# Designing a minibinder against SdpR, change by change

SdpR is a bacterial transcriptional repressor. The site considered here is largely helical, with aromatic and aliphatic side chains from both ends of the sequence lying beside a more polar patch that includes an arginine.

Target sequence: MNEVFKALSDPTRRRILQLLGRGELTAGELSTHFDMSKPSMSHHFSVLKEADLVSSRREGQQIYYALNTTVLQDVMSRIWDLFGGPSEKGGGT

Starting minibinder, 84 residues: HKKLPGFLMPYPRKENGRIAWIFGFALEDEEPKFLPIFAKSKEEIKEKIRRRLKEDGYSEEEFEELIEDLFSDDYPEIYIKAHQ

The two are predicted to dock like this:
């Protein structure tokens, strides 16, 4: 929970997730949307990976990032169920 | 004073023409707090956040700084338009 909160509490990282919402992108492609150094971008990617909100794969010399949609949806659903309005169907624990 | 960290993320639910959002916030050393929000506009989101922050004892200045960060791009407005 705190790792996900940390990951989401930065506008750069939220923008990265928005870009990945339409499909996977390379580290290079993502970086073109921001005016910051390679080490700064790598830090943001690592924070997102540590929270399990993105995954990476290497293909040749490229690193591709993809949104872990199921993880993000699960985290948001758990928050909604704990703090949201009525979402019960009338039973259960 | 220091900036209050937070986020605003849409949640895939809609009720009575209002889109669901999750607002999260925390002081540096504390567990995150969350507020579900149903809203149809940016102004309604801001008002619900303002009310919650006032209830929790945060200043108007802390609210204004957080709102500036949450709406630093136009993604929330784009999302509202796409899901109305």
């Amino acid at each position: 929970m705190n790792e996900v909160f940390k990951a989401l509490s930065d506008p750069t990282r939220r923008r990265i997730l928005q870009l990945l919402g339409r499909g996977e992108l390379t580290a290079g492609e993502l970086s073109t949307h921001f005016d910051m150094s390679k080490p700064s971008m790598s830090h943001h990617f690592s924070v997102l990976k540590e929270a399990d909100l993105v995954s990476s794969r290497r293909e040749g010399q490229q690193i591709y990032y993809a949104l872990n949609t199921t993880v993000l949806q699960d985290v948001m659903s758990r928050i909604w169920d704990l703090f949201g309005g009525p979402s019960e169907k009338g039973g259960g624990t | 004073h220091k900036k209050l960290p937070g986020f605003l993320m849409p949640y895939p639910r809609k009720e009575n023409g209002r889109i669901a959002w999750i607002f999260g916030f925390a002081l540096e050393d504390e567990e995150p707090k969350f507020l579900p929000i149903f809203a149809k506009s940016k102004e309604e989101i801001k008002e619900k956040i303002r009310r919650r922050l006032k209830e929790d004892g945060y200043s108007e200045e802390e609210f204004e700084e957080l709102i500036e960060d949450l709406f630093s791009d136009d993604y929330p407005e784009i999302y509202i338009k796409a899901h109305q």

All structures and effects on binding below are a computer model's presumably reasonable guesses, not measurements. Each round alters the parent sequence, meaning the best design so far, and is compared with it. Residues of SdpR are marked "target"; all others belong to the binder.

## Round 1: P32T

Q: For the P32T variant, which way does predicted binding move?

A: Sharply downward. P32 sits in a loop against target N2 and F5, and with threonine no reliable complex emerges. Proline's rigid ring may hold this loop in shape. The change is dropped.

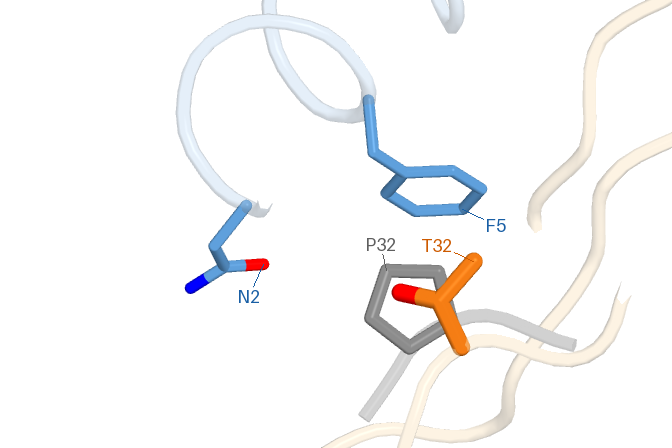
P32T beside target N2 and F5, with the old side chain gray, the new one orange and target residues blue. The close-ups each come from a single predicted structure, whose polar contacts are dashed; a bond that most other predictions lack is treated as absent in the text.

## Round 2: G6E

Q: Does G6E gain, preserve or sacrifice binding strength?

A: It sacrifices much of the predicted strength. G6, in the first strand, makes a backbone hydrogen bond to target R14, whereas the variant cannot be placed with confidence. Glutamate could in principle pair with arginine, but this close approach may leave no room for it. Glycine stays.

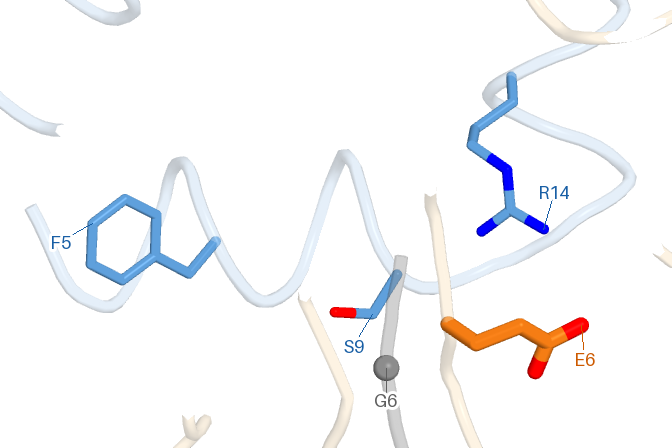
G6E with target F5, S9 and R14.

## Round 3: F34Y

Q: What do you predict F34Y does to target engagement?

A: Engagement is predicted to strengthen. In the third strand, F34 touches target M1, I79 and F83; tyrosine keeps the last two. It preserves the aromatic ring and adds a hydroxyl, but no new contact explains the gain. F34Y enters the parent sequence.

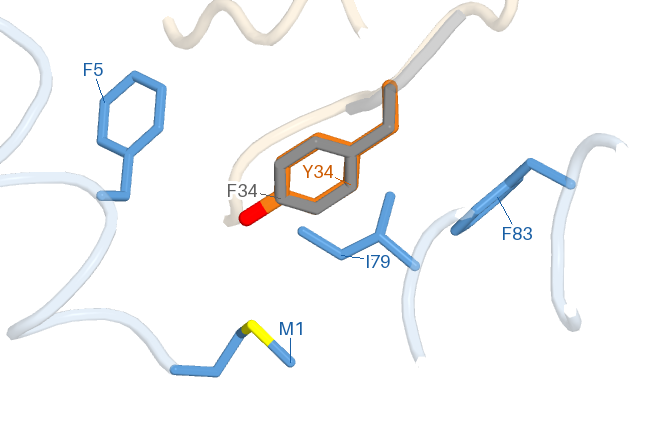
F34Y with target M1, F5, I79 and F83.

## Round 4: Y34F/Y75Q

Q: In your opinion, does Y34F/Y75Q push affinity up or down?

A: Far down, by prediction. F34 regains target M1 but undoes the previous improvement. In the third helix, position 75 trades target Q18 for target R14, and D69 loses a backbone hydrogen bond to that arginine. The reversal probably accounts for some of the loss, and neither change is kept.

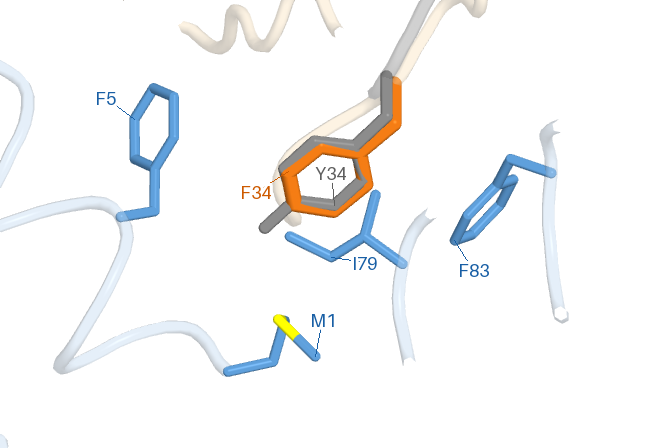
Y34F with target M1, F5, I79 and F83.

## Round 5: G24L/Y34H

Q: G24L/Y34H and the parent sequence bind about equally: true or false?

A: False; modelled binding is far worse. G24, in the second strand, only grazes target F5, while Y34 rests on target I79 and F83. The variant finds no convincing fit. Leucine may crowd the interface, or the more polar histidine may suit this greasy patch poorly. Both are discarded.

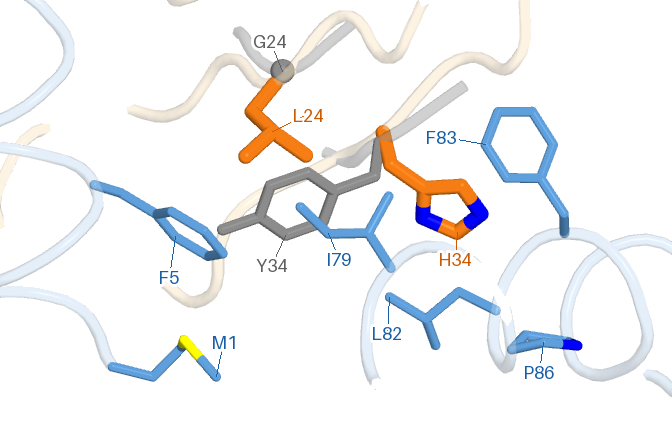
G24L/Y34H with target M1, F5, I79, L82, F83 and P86.

## Round 6: P5L

Q: In which direction, if any, does P5L move binding?

A: Upward: predicted binding improves. Both residues lie against target F5, so the contacts leave the gain unexplained. Leucine generally fits a strand better than proline, which may help here in the first strand. P5L is carried forward.

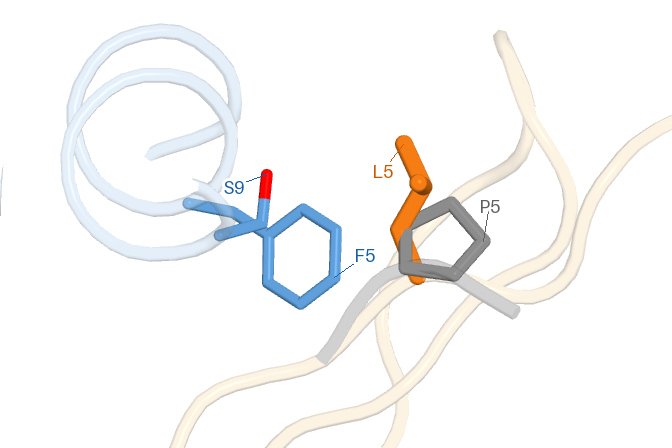
P5L with target F5 and S9.

## Round 7: R13Y/P32L

Q: Is binding strength gained, preserved or sacrificed with R13Y/P32L?

A: It is heavily sacrificed in the prediction. In the current parent sequence, loop residue R13 forms a salt bridge with target E88, and P32 meets target F5. The variant has no dependable binding arrangement and is dropped. Round 1 makes the lost proline a suspect, though R13Y may contribute.

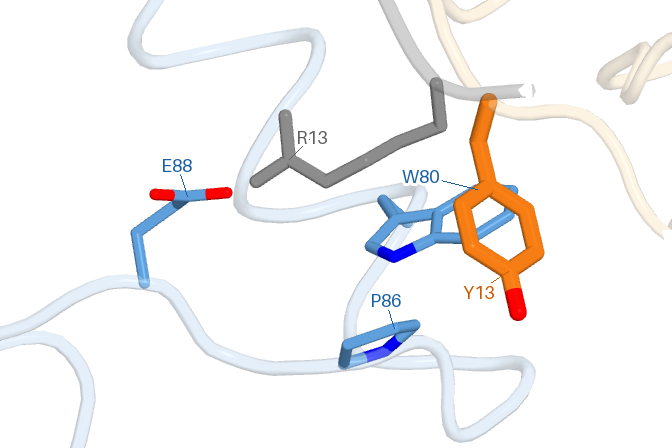
R13Y with target W80, P86 and E88.

## Round 8: A26L

Q: What consequence do you expect A26L to have for engagement?

A: Much weaker engagement is predicted. This second-strand position still touches target F5, but L5 loses that ring and D69 leaves target P11. The larger side chain plausibly props the surfaces apart, so alanine stays.

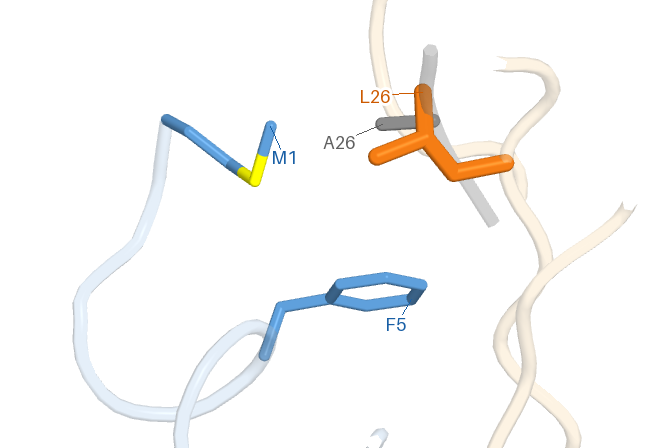
A26L with target M1 and F5.

## Round 9: R13A/D69N

Q: Would you say R13A/D69N raises or lowers affinity?

A: It raises computed affinity. A13 gives up the salt bridge to target E88 and just brushes target W80. In the second helix, N69 loses target P11 and replaces a salt bridge to target R14 with a hydrogen bond, keeping the backbone bond. Neither charge pair seems essential, though the credit cannot be divided. Both changes are kept.

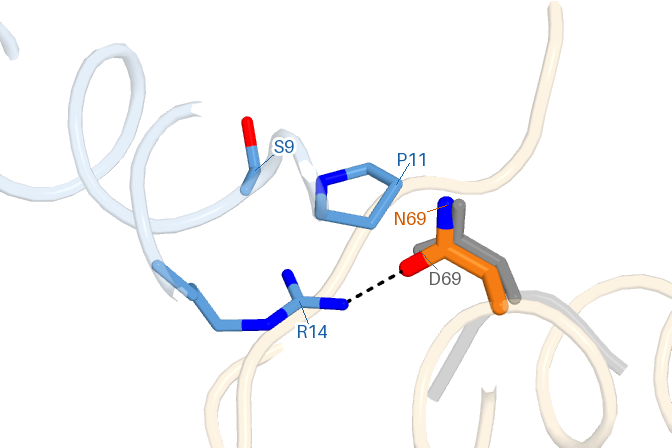
D69N with target S9, P11 and R14.

## Round 10: S72A/K81R

Q: S72A/K81R leaves binding about where it is: true or false?

A: False; the variant is predicted to bind better. Loop residue S72 hardly reaches target P11, whereas alanine settles against that nonpolar ring. D73 gains target R14 and A13 gains target W80, although L5 leaves target F5 and N69 loses a hydrogen bond to target R14. Position 81, in the third helix, makes no lasting contact either way, so S72A is the likelier but unproven cause. Both join the parent sequence.

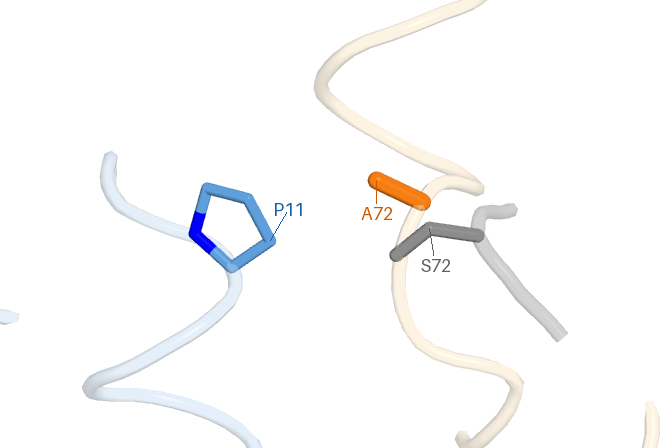
S72A with target P11.

## Round 11: P32K/Y34F

Q: Which way does binding go for P32K/Y34F?

A: Steeply downward in the model. K32 still reaches target F5, but F34 lacks the contact Y34 now makes with that ring, and Y11 loses its hydrogen bond to target S77. Each change removes a residue favored earlier, so both may cost something. Neither is kept.

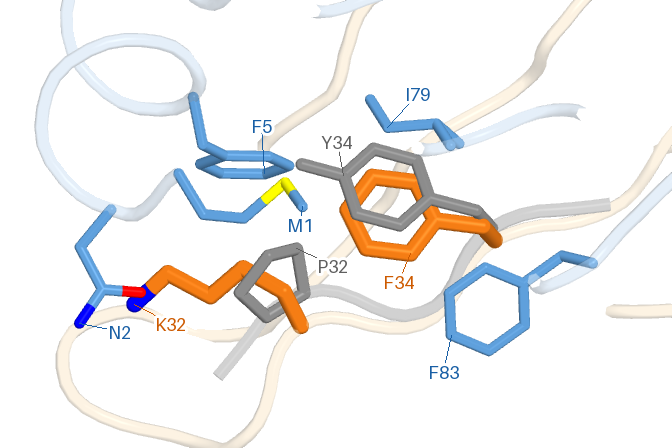
P32K/Y34F with target M1, N2, F5, I79 and F83.

## Round 12: A72L

Q: Does A72L add to, preserve or sacrifice binding strength?

A: A large sacrifice is predicted. Leucine meets target R14 instead of target P11, and the binder shifts. Despite some new contacts, A13, I22 and Y34 lose target W80, F83 and F5, respectively. The space beside target P11 seems too small for leucine, and alanine remains.

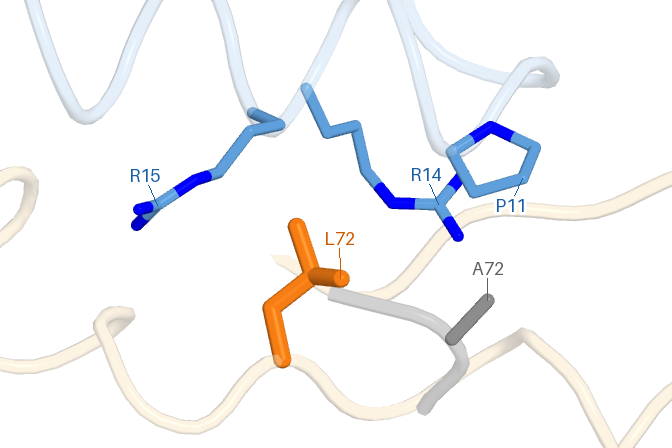
A72L with target P11, R14 and R15, the old binder laid onto the new pose.

## Round 13: Y34W/N69E

Q: How do you expect Y34W/N69E to affect engagement?

A: Modelled engagement is much weaker. Tryptophan retains target F5, I79 and F83. E69, however, loses asparagine's hydrogen bonds to target S9 and R14, and D73 also slips off that arginine. This suggests trouble at the polar patch, without clearing the bulkier tryptophan. The pair is set aside.

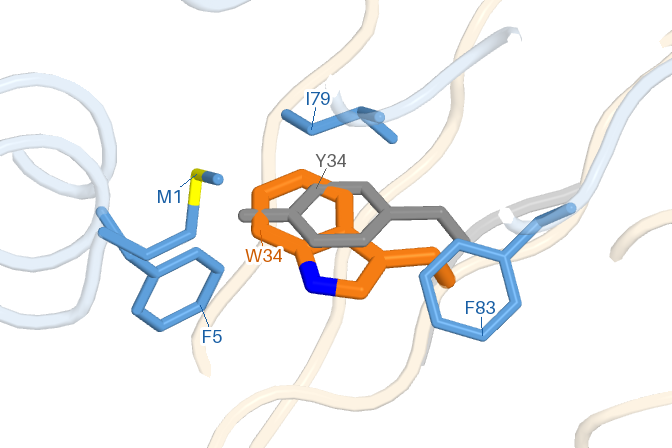
Y34W with target M1, F5, I79 and F83.

## Round 14: F38V/Y75V

Q: In your view, does F38V/Y75V send affinity up or down?

A: Down, as computed. F38, in the third strand, leans on target W80, while valine makes no stable contact. V75 still reaches target Q18. Lost aromatic packing is a plausible cause, although neither change is tested alone. The parent sequence stands.

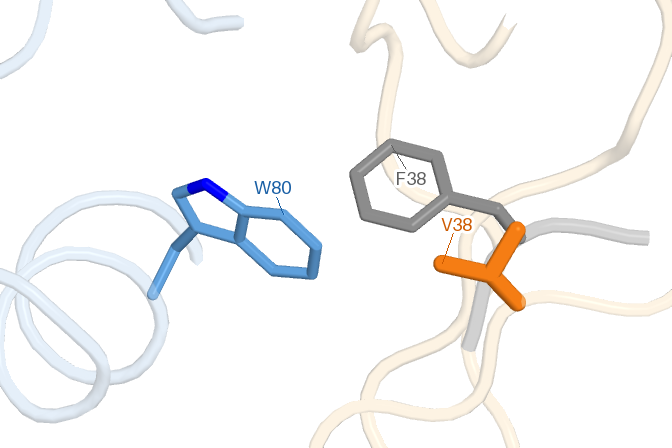
F38V with target W80.

## Round 15: F7P/Y75Q

Q: F7P/Y75Q binds about as well as the parent sequence: true or false?

A: False; predicted binding is far worse. F7 nestles among target F5, L8 and M76, and Y75 meets target Q18, but the variant yields no trustworthy complex. Proline removes an aromatic ring and a backbone hydrogen bond donor from the first strand, probably a costly exchange. Y75Q may add to the loss, and both are dropped.

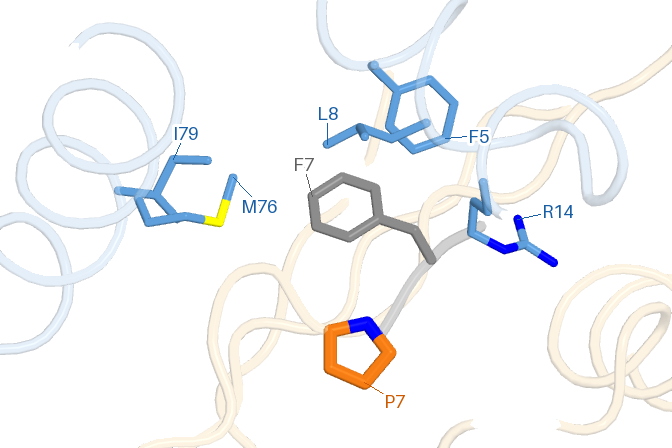
F7P with target F5, L8, R14, M76 and I79, the variant laid onto the earlier design's pose.

## Round 16: L35M

Q: What direction, if any, does binding take with L35M?

A: No clear movement is predicted. Either hydrophobic side chain at this third-strand position only skims target F83, so little seems to depend on the choice, even though Y34 loses target F5. Leucine stays.

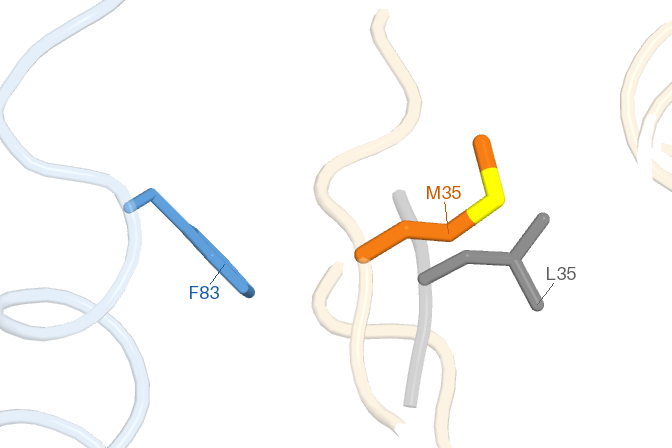
L35M with target F83.

## Round 17: G24Y

Q: Does G24Y improve, preserve or sacrifice binding strength?

A: It sacrifices a great deal of modelled strength. Where glycine scarcely meets target F5, tyrosine presses on target F5, I79 and L82. The binder shifts, breaking the backbone bond from G6 to target R14 and pulling F7 off target M76 and M9 off target L72. The added bulk apparently displaces more useful contacts, so glycine remains.

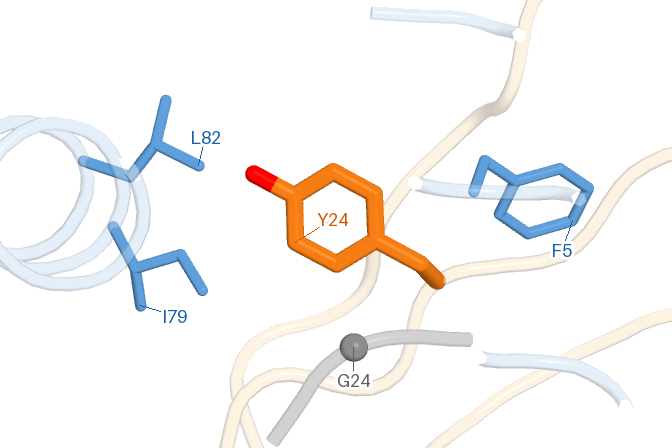
G24Y with target F5, I79 and L82.

## Round 18: W21F/P76I

Q: What is your forecast for engagement with W21F/P76I?

A: Predicted engagement is about the same. Either ring at position 21, in the second strand, lies at the fringe of target W80, and position 76, in the third helix, has no persistent contact. Gains and losses elsewhere may offset each other. Neither change is adopted.

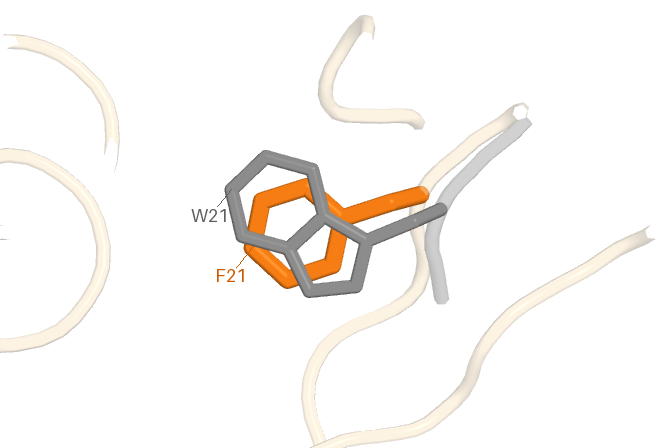
W21F, with no target residue near enough to be drawn.

## The resulting design

The best design carries P5L/R13A/F34Y/D69N/S72A/K81R and is predicted to bind far better than the start, with a confidently modelled interface.

Final sequence: HKKLLGFLMPYPAKENGRIAWIFGFALEDEEPKYLPIFAKSKEEIKEKIRRRLKEDGYSEEEFEELIENLFADDYPEIYIRAHQ

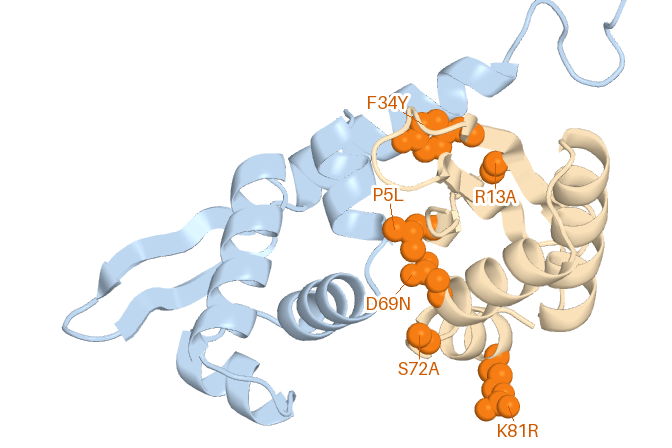
The final complex, with the target pale blue, the binder pale orange and side chains that differ from the start as orange spheres.

## What SdpR wants from a binder

The predictions favor a hydrophobic sheet face, with F7, M9, I22, Y34, P36 and F38 covering target F5, L8, L72, M76, I79, W80 and F83. Loop residue Y11 adds a hydrogen bond to target S77. At position 34, tyrosine is preferred to phenylalanine; leucine is preferred to proline at 5, while proline suits the loop at 32.

At the polar patch, the favored design surrounds target R14 with backbone hydrogen bonds from G6 and N69 and a salt bridge from D73. Nearby, A72 rests on target P11 and Y75 on target Q18.

Above all, the predictions favor small residues where the surfaces come close: glycine at 6 and 24, and alanine at 26 and 72. They argue against bulk there, even when it adds contacts. More tentatively, since the evidence comes from paired changes, they also discourage removing the rings at 7, 38 and 75 or placing glutamate at 69.